Student: The target is a phage tail protein from Gammaproteobacteria, and the sequence may cover just one domain of it. Target: MAETLPDVPMDREPQITPQASVDTVKFGDGYEQRRPSGINHIKDQASVSWSRLRRHEFDSLFPFLKNRLGVTPFLWTPPGGSAPRKWVCETLSHAQANAVLWRVSATFREVVA
The binder is an antibody Fv, a VH paired with a VL, numbered sequentially along each chain. Starting design: VH: DVQLQESGPSLVKPSQTLSLTCSVTGDSVTDDNWSWIRKFPGNRLEYMGYVTFSGRAYYNPSLKSRISITRDTSKNQYYLDLNSVTTEDTATYYCANYFLEYWGQGTLVTVSA VL: DIVLTQSPATLSVTPGNSVSLSCRASQSIGSYLHWYQQKSHESPRLLIKAASTLESGIPSRFSGSGSGTDFTLSINSVETEDFGMYFCQQDYGVHYTFGGGTKLEIK
How does this starting design sit on the target?

Tutor: Its VH lies over two stretches of the target. CDR-H2 meets the loop around Asp7: Thr52 and Ser54 hydrogen-bond to that residue, Arg56 packs against it, and Phe53 covers Val8 and Pro9. CDR-H3 meets an arginine-rich patch, where Tyr98 packs on and hydrogen-bonds to target Arg54 and Glu57, Phe99 packs on Arg52, Arg54 and Leu101, and Glu101 forms a salt bridge with Arg52. In CDR-H1, Asp27 and Asp31 both pair with target Arg12. The VL covers the other side of Arg54, along with Arg55, His56 and Val100. Everything here, from the structures to the shifts in binding, is calculated, and nothing has been measured at the bench.

Student: The first trial combines three VH substitutions: Asp31 to Ser and Asn33 to Phe in CDR-H1, and Phe99 to Tyr in CDR-H3. Do they leave the binder's affinity intact?

Tutor: No, affinity is predicted to increase, so all three join the working design. Ser31 gives up the salt bridge with target Arg12 and keeps only slight contact. Phe33 gains packing on Val8 and Pro9, which Asn33 lacked. Tyr99 still packs on Arg52 and adds a hydrogen bond to its backbone, though contacts with Arg54 and Leu101 go. A plausible reason is that a large aromatic side chain suits the nonpolar Val8 and Pro9 better than a small polar one, but the trial can't separate the three effects.

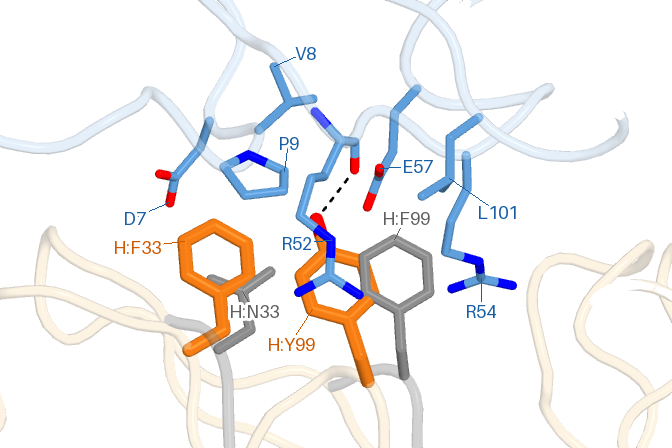
VH Phe99 to Tyr and Asn33 to Phe, with the old side chains in gray, the new ones in orange and target residues including Val8, Pro9 and Arg52 in blue. The close-ups each come from a single predicted structure, whose polar contacts are dashed; a bond that most other predictions lack is treated as absent in the text.

Student: The next trial changes VH Phe33 to Ala, and in CDR-L3 VL Tyr92 to Val and Val94 to Asn. Is that expected to enhance affinity or reduce it?

Tutor: Expected to reduce it, and by a lot; the working design stays as it was. Before the change, Phe33 packs on Val8 and Pro9, Val94 packs on His56 and makes a backbone hydrogen bond to Arg54, and Tyr92 only grazes Arg55. Afterwards the model can't place the binder with confidence, so there are no new contacts worth reading. Shrinking Phe33 to Ala probably costs nonpolar contact, but the share of each substitution is unknown.

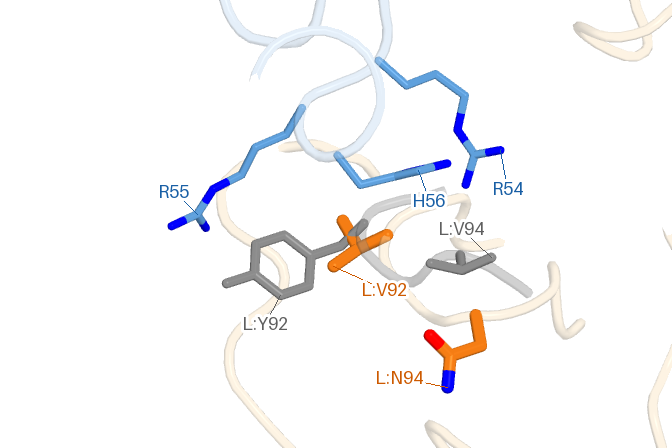
VL Val94 to Asn and Tyr92 to Val, laid onto the earlier design's pose, near target Arg54, Arg55 and His56.

Student: Now a single substitution in CDR-H1, VH Asp32 to Asn. In which direction should affinity shift?

Tutor: Upward; affinity likely rises, and Asn32 is carried forward. The contacts say little about why. Asp32 has no steady contact with the target, and Asn32 makes only a light one with Arg12. The swap removes a negative charge at nearly the same size, which on its own might seem a loss beside an arginine, so the predicted gain remains unexplained.

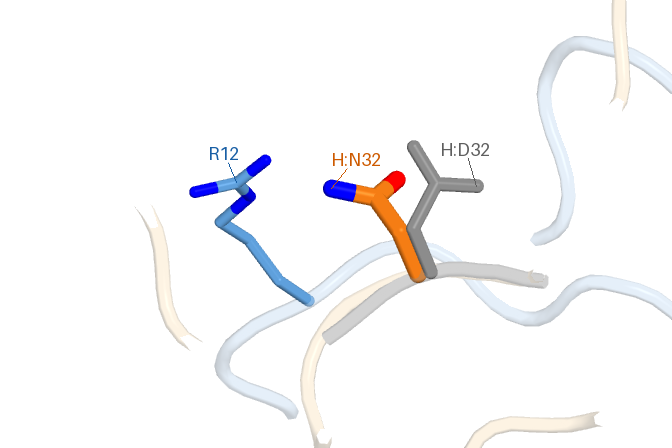
VH Asp32 to Asn, with target Arg12.

Student: How would VH Tyr98 to Gly in CDR-H3, together with VL Gly93 to Ile in CDR-L3, compare with the working design?

Tutor: It is predicted to fall far short, and neither substitution is kept. Tyr98 had packed on Pro9, Arg54 and Glu57 and hydrogen-bonded to the last two; Gly98 offers only a backbone hydrogen bond to Arg54. Ile93 loses the backbone hydrogen bond that Gly93 made to Arg54, and those from VL Asp91 and Val94 vanish too. VH Tyr99 and VL Tyr32 pick up packing on Arg54, evidently without making up the difference. Glycine has no side chain to replace the tyrosine's contacts, a likely part of the loss, though Ile93 may share the blame.

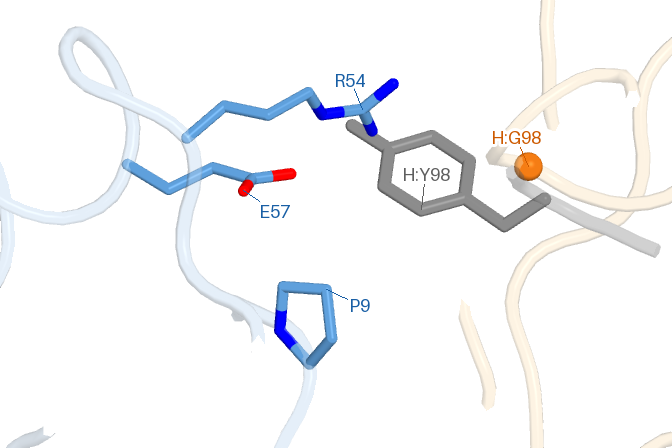
VH Tyr98 to Gly, with target Pro9, Arg54 and Glu57.

Student: The next trial pairs VH Phe53 to Thr in CDR-H2 with VL Ser31 to Leu in CDR-L1. What is the verdict for binding?

Tutor: Favourable; binding is predicted to go up, and both substitutions enter the working design. In the working design Phe53 had been packing on target Met10, and Thr53 touches nothing steadily. Leu31, by contrast, packs on Ala99, where Ser31 had only brushed Ala99 and Val100. The larger nonpolar side chain probably suits that alanine, but the two changes were not tested apart.

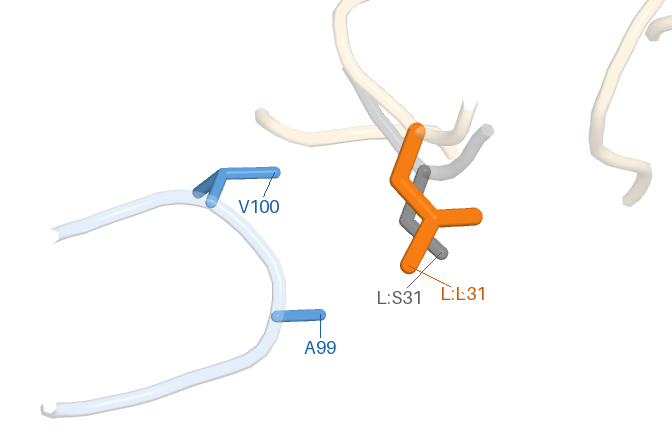
VL Ser31 to Leu, with target Ala99 and Val100.

Student: Does VH Tyr99 to Glu, alone in CDR-H3, leave affinity intact?

Tutor: No, affinity is predicted to drop sharply, and Tyr99 stays. Tyr99 packs on Arg52 and Arg54 and hydrogen-bonds to the backbone of Arg52. Glu99 packs on Leu101 instead, and the neighbouring salt bridge from Glu101 to Arg52 disappears. VH Asn32 gains a hydrogen bond to Arg52, but that seems a poor exchange. An acid might look attractive near two arginines, yet here it forms no salt bridge with either, and the aromatic packing is gone.

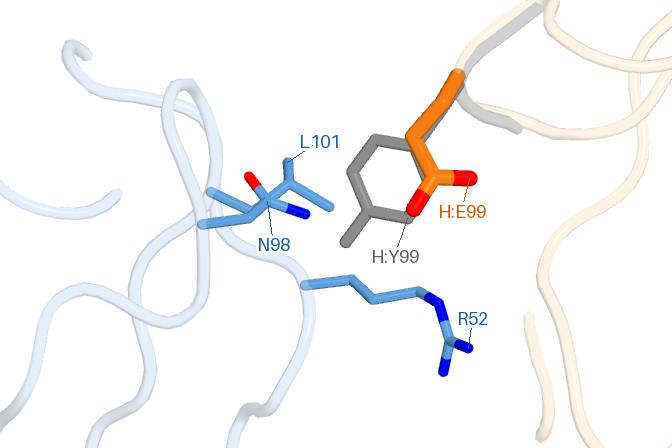
VH Tyr99 to Glu, the old binder laid onto the new pose, with target Arg52, Asn98 and Leu101.

Student: Then three together: VH Tyr58 to Lys in CDR-H2, VH Tyr98 to Gln in CDR-H3 and VL Asp91 to Gln in CDR-L3. Enhancing or reducing?

Tutor: Expected to be reducing, so the working design is unchanged. Tyr58 had packed on and hydrogen-bonded to Asp7, while Lys58 has no steady contact. Gln98 keeps a hydrogen bond to Glu57 but loses the packing and the bond to Arg54. Gln91 hydrogen-bonds to Arg54 where Asp91 had a salt bridge; being neutral, it can't form one. Tyr99 shifts its packing from Arg52 to Glu57. The combined loss can't be divided among the three.

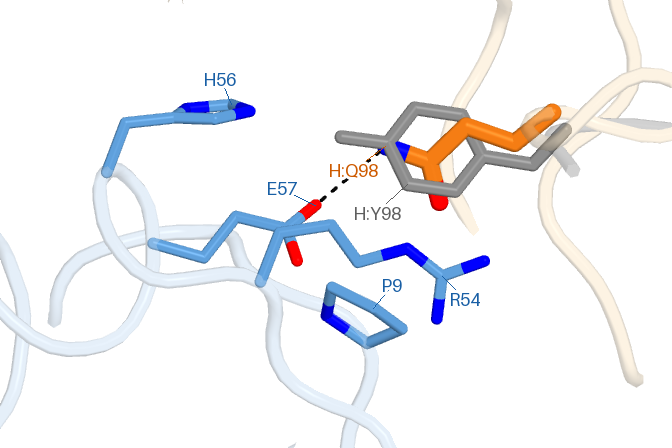
VH Tyr98 to Gln, with target Pro9, Arg54, His56 and Glu57.

Student: Predict the direction for VH Asn32 to Leu in CDR-H1 with VH Tyr98 to Phe in CDR-H3.

Tutor: Downward; affinity likely drops a long way, and neither is retained. Phe98 still packs on Pro9, Arg54 and Glu57, but both of Tyr98's hydrogen bonds are lost, as phenylalanine has no hydroxyl. Leu32 touches Arg12 as lightly as Asn32 did. Tyr58 also loses its hydrogen bond to Asp7. The missing hydroxyl probably matters, though Leu32 came along with it.

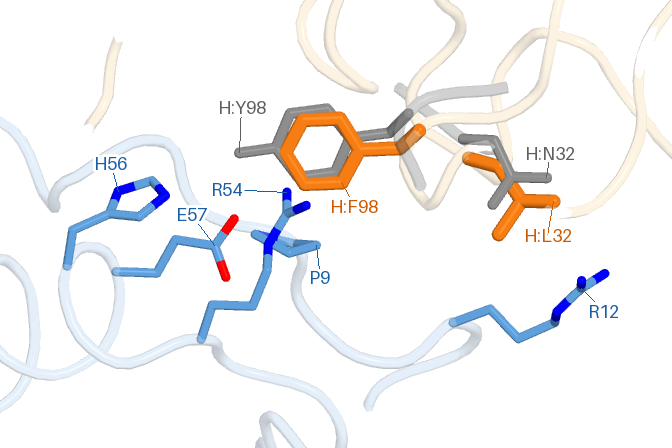
VH Tyr98 to Phe and Asn32 to Leu, with target residues including Arg12, Arg54 and Glu57.

Student: Against the working design, how does VL Asp91 to Tyr in CDR-L3 fare?

Tutor: It is predicted to match the working design closely, and Asp91 is kept. Tyr91 gives up the salt bridge with Arg54 but still packs there and adds a backbone hydrogen bond. Elsewhere, VH Tyr98 loses packing on Arg54 and Glu57, and VH Tyr99 loses its bond to Arg52's backbone. An aromatic ring can pack well on an arginine, which may offset the lost charge pair.

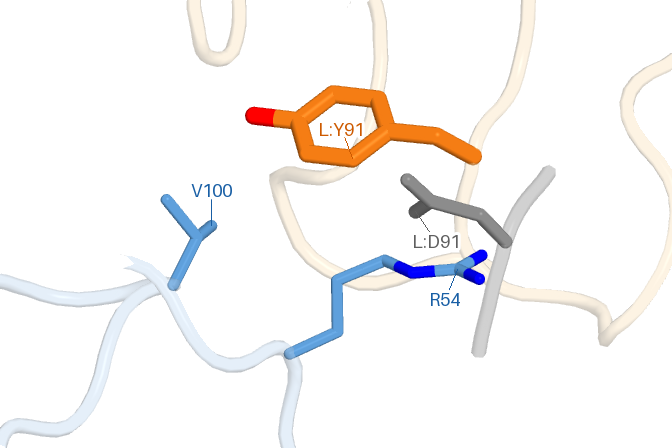
VL Asp91 to Tyr, with target Arg54 and Val100.

Student: What verdict for VH Arg56 to Glu in CDR-H2?

Tutor: Unfavourable; binding is predicted to go down, and Arg56 remains. It packs on Asp7 and forms a salt bridge with it, whereas Glu56 scarcely meets that residue. Tyr58's hydrogen bond to Asp7 goes as well. The likely reason is charge: two acids repel where an arginine and an aspartate attract.

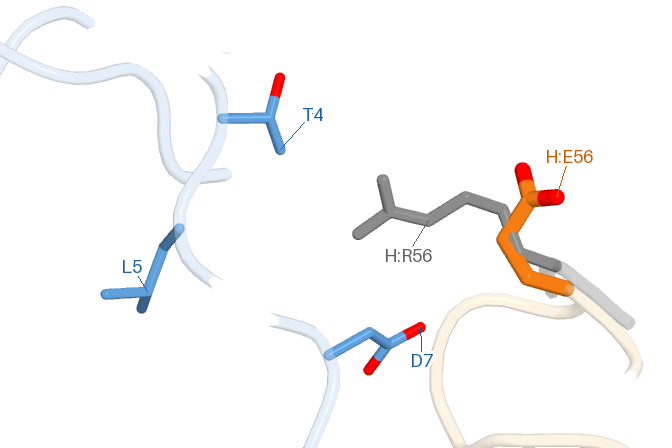
VH Arg56 to Glu, with target Thr4, Leu5 and Asp7.

Student: If positive charge suits Asp7, does VH Thr52 to Arg, also in CDR-H2, leave affinity intact?

Tutor: No, affinity is predicted to drop, so Thr52 stays. Arg52 of the binder still packs on Asp7, but its hydrogen bond now goes to that residue's backbone, and no salt bridge appears. Tyr58 loses its own bond to Asp7. Perhaps the much larger side chain crowds a spot that a small one fills well.

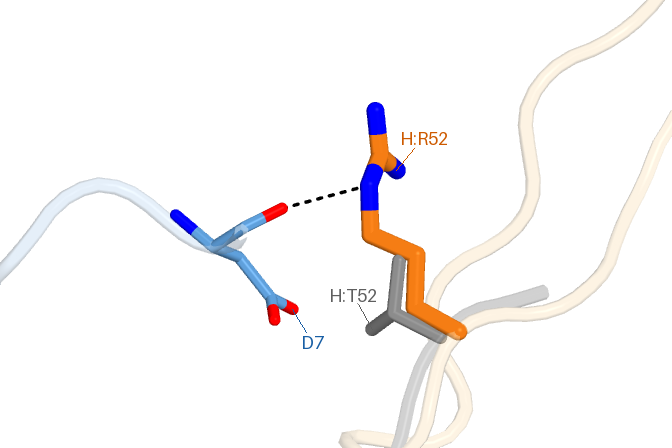
VH Thr52 to Arg, with target Asp7.

Student: Next, VH Asn32 to Tyr in CDR-H1, VH Ser54 to His in CDR-H2 and VL Asp91 to Glu in CDR-L3. Would this set raise or lower affinity?

Tutor: It is expected to lower it, and none of the three is adopted. Tyr32 gains packing on Arg12, and Glu91 keeps the salt bridge and packing on Arg54 while adding a backbone hydrogen bond. Against that, His54 loses Ser54's hydrogen bond to Asp7 and only skims it and Thr77. Tyr58's bond to Asp7 and VL Tyr32's bond to Val100's backbone also go. The weakened grip on Asp7 may be the cause, but the set was not split.

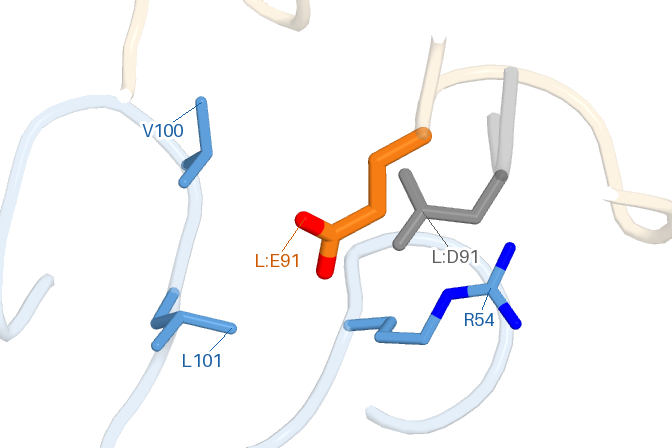
VL Asp91 to Glu, with target Arg54, Val100 and Leu101.

Student: And in CDR-H3, VH Tyr98 to Glu with VH Tyr99 to Ile. Which way does affinity move?

Tutor: Downward; a large drop is predicted, and both tyrosines stay. Together they supply packing on Pro9, Arg52, Arg54 and Glu57, plus hydrogen bonds to the last three. With both replaced, the model no longer settles on a reliable placement, so the new contacts can't be read. Glu98 would bring negative charge toward target Glu57, a likely handicap, but the two changes are not separated.

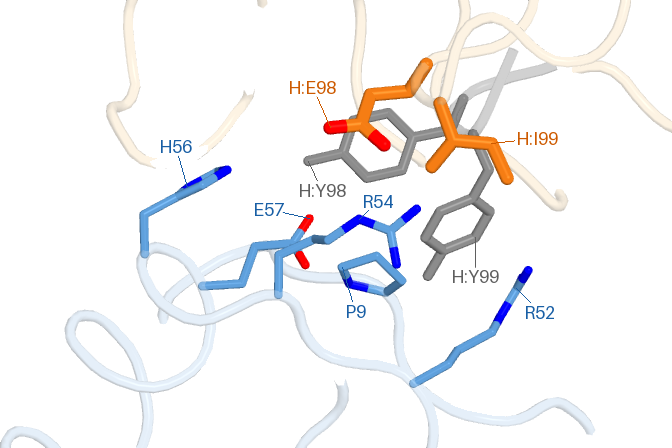
VH Tyr98 to Glu and Tyr99 to Ile, with target residues including Arg52, Arg54 and Glu57.

Student: How does VH Thr52 to Tyr in CDR-H2, with VL Tyr96 to Lys in CDR-L3, compare with the working design?

Tutor: It is predicted to fall far short, and neither is kept. Tyr52 packs on Asp7 but loses Thr52's hydrogen bond, and Tyr58's goes too. Tyr96 had packed on and hydrogen-bonded to Arg54 and His56, while Lys96 has no steady contact. VH Tyr98 and VL Leu31 each lose packing as well. A positive lysine beside Arg54 is probably unwelcome, though Tyr52 may contribute to the loss.

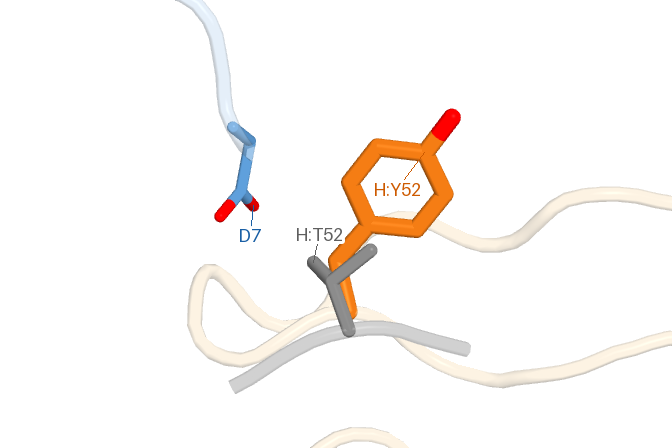
VH Thr52 to Tyr, with target Asp7.

Student: What about VH Ser31 to Asp in CDR-H1, restoring the original residue, with VH Tyr99 to Asp in CDR-H3?

Tutor: Unfavourable; binding is predicted to go down, and the working design holds. Asp31 makes a backbone hydrogen bond to Arg12 in place of Ser31's packing, with no salt bridge this time. Asp99 does form one with Arg54, but Tyr99's contacts with Arg52 are lost, along with Glu101's salt bridge to Arg52 and Tyr98's hydrogen bond to Arg54. One new charge pair apparently doesn't repay those losses.

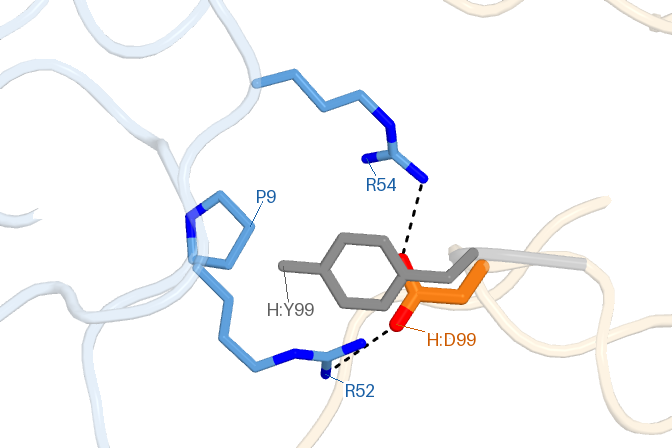
VH Tyr99 to Asp, with target Pro9, Arg52 and Arg54.

Student: Last, VH Tyr99 to Phe, back to the starting residue in CDR-H3. Is affinity left intact?

Tutor: No, it is predicted to drop, so Tyr99 stays. Phe99 packs on Pro9 and Arg52 but loses the packing on Arg54 and the hydrogen bond to Arg52's backbone. With the ring retained, the missing hydroxyl is the likely reason.

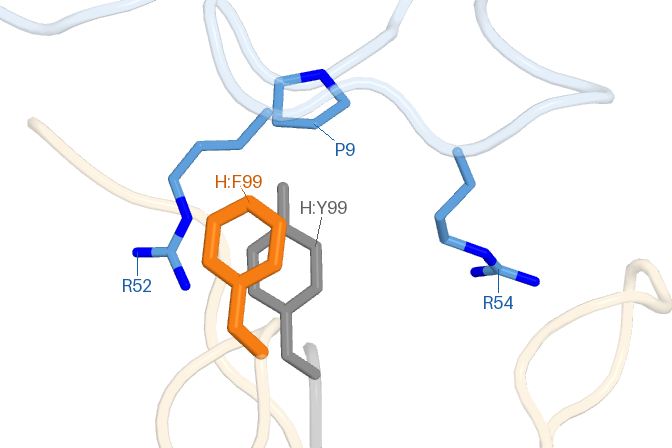
VH Tyr99 to Phe, with target Pro9, Arg52 and Arg54.

Student: So which design comes out best overall?

Tutor: The one carrying VH Asp31 to Ser, Asp32 to Asn, Asn33 to Phe, Phe53 to Thr and Phe99 to Tyr, plus VL Ser31 to Leu. It is predicted to bind far better than the start, with a confidently modelled interface. Final design: VH: DVQLQESGPSLVKPSQTLSLTCSVTGDSVTSNFWSWIRKFPGNRLEYMGYVTTSGRAYYNPSLKSRISITRDTSKNQYYLDLNSVTTEDTATYYCANYYLEYWGQGTLVTVSA VL: DIVLTQSPATLSVTPGNSVSLSCRASQSIGLYLHWYQQKSHESPRLLIKAASTLESGIPSRFSGSGSGTDFTLSINSVETEDFGMYFCQQDYGVHYTFGGGTKLEIK

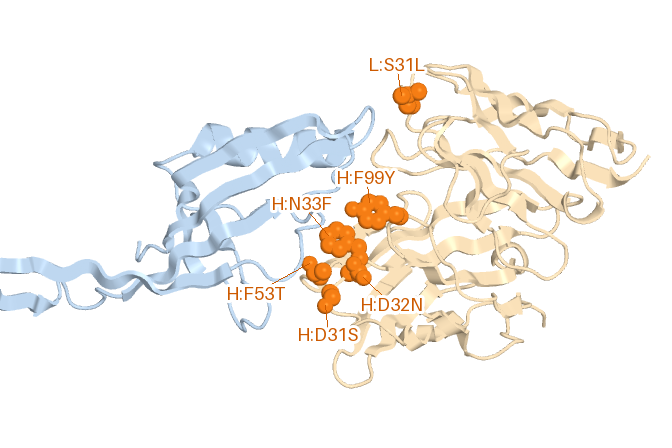
The whole final complex, with the target in pale blue, the binder in pale orange and the side chains that differ from the start as orange spheres.

Student: What, then, does this target want from a binder?

Tutor: The predictions favor tyrosines in CDR-H3 facing the arginine patch. At VH 99, Tyr is favored over Phe and Glu in single substitutions, so both ring and hydroxyl seem useful. At VH 98, every replacement for Tyr accompanies a loss, though always alongside another change.

Around Asp7, they favor a small hydroxyl residue at VH 52 and a positive charge at VH 56; avoid bulk at the first and an acid at the second. Ser54 and Tyr58 also look worth keeping, on less certain evidence. For Val8 and Pro9, a large aromatic at VH 33 looks best, again judged only from combined changes.

Near Arg12, adding acids is not a sure gain: Asn is favored over Asp at VH 32, and the case for Ser at VH 31 is weaker because it was never tested alone.

On the VL, a nonpolar residue at 31 appears to suit Ala99, and Tyr96 seems better than a lysine near Arg54 and His56, both with the same doubt. Position 91 is more tolerant, since Asp and Tyr are predicted to serve about equally well.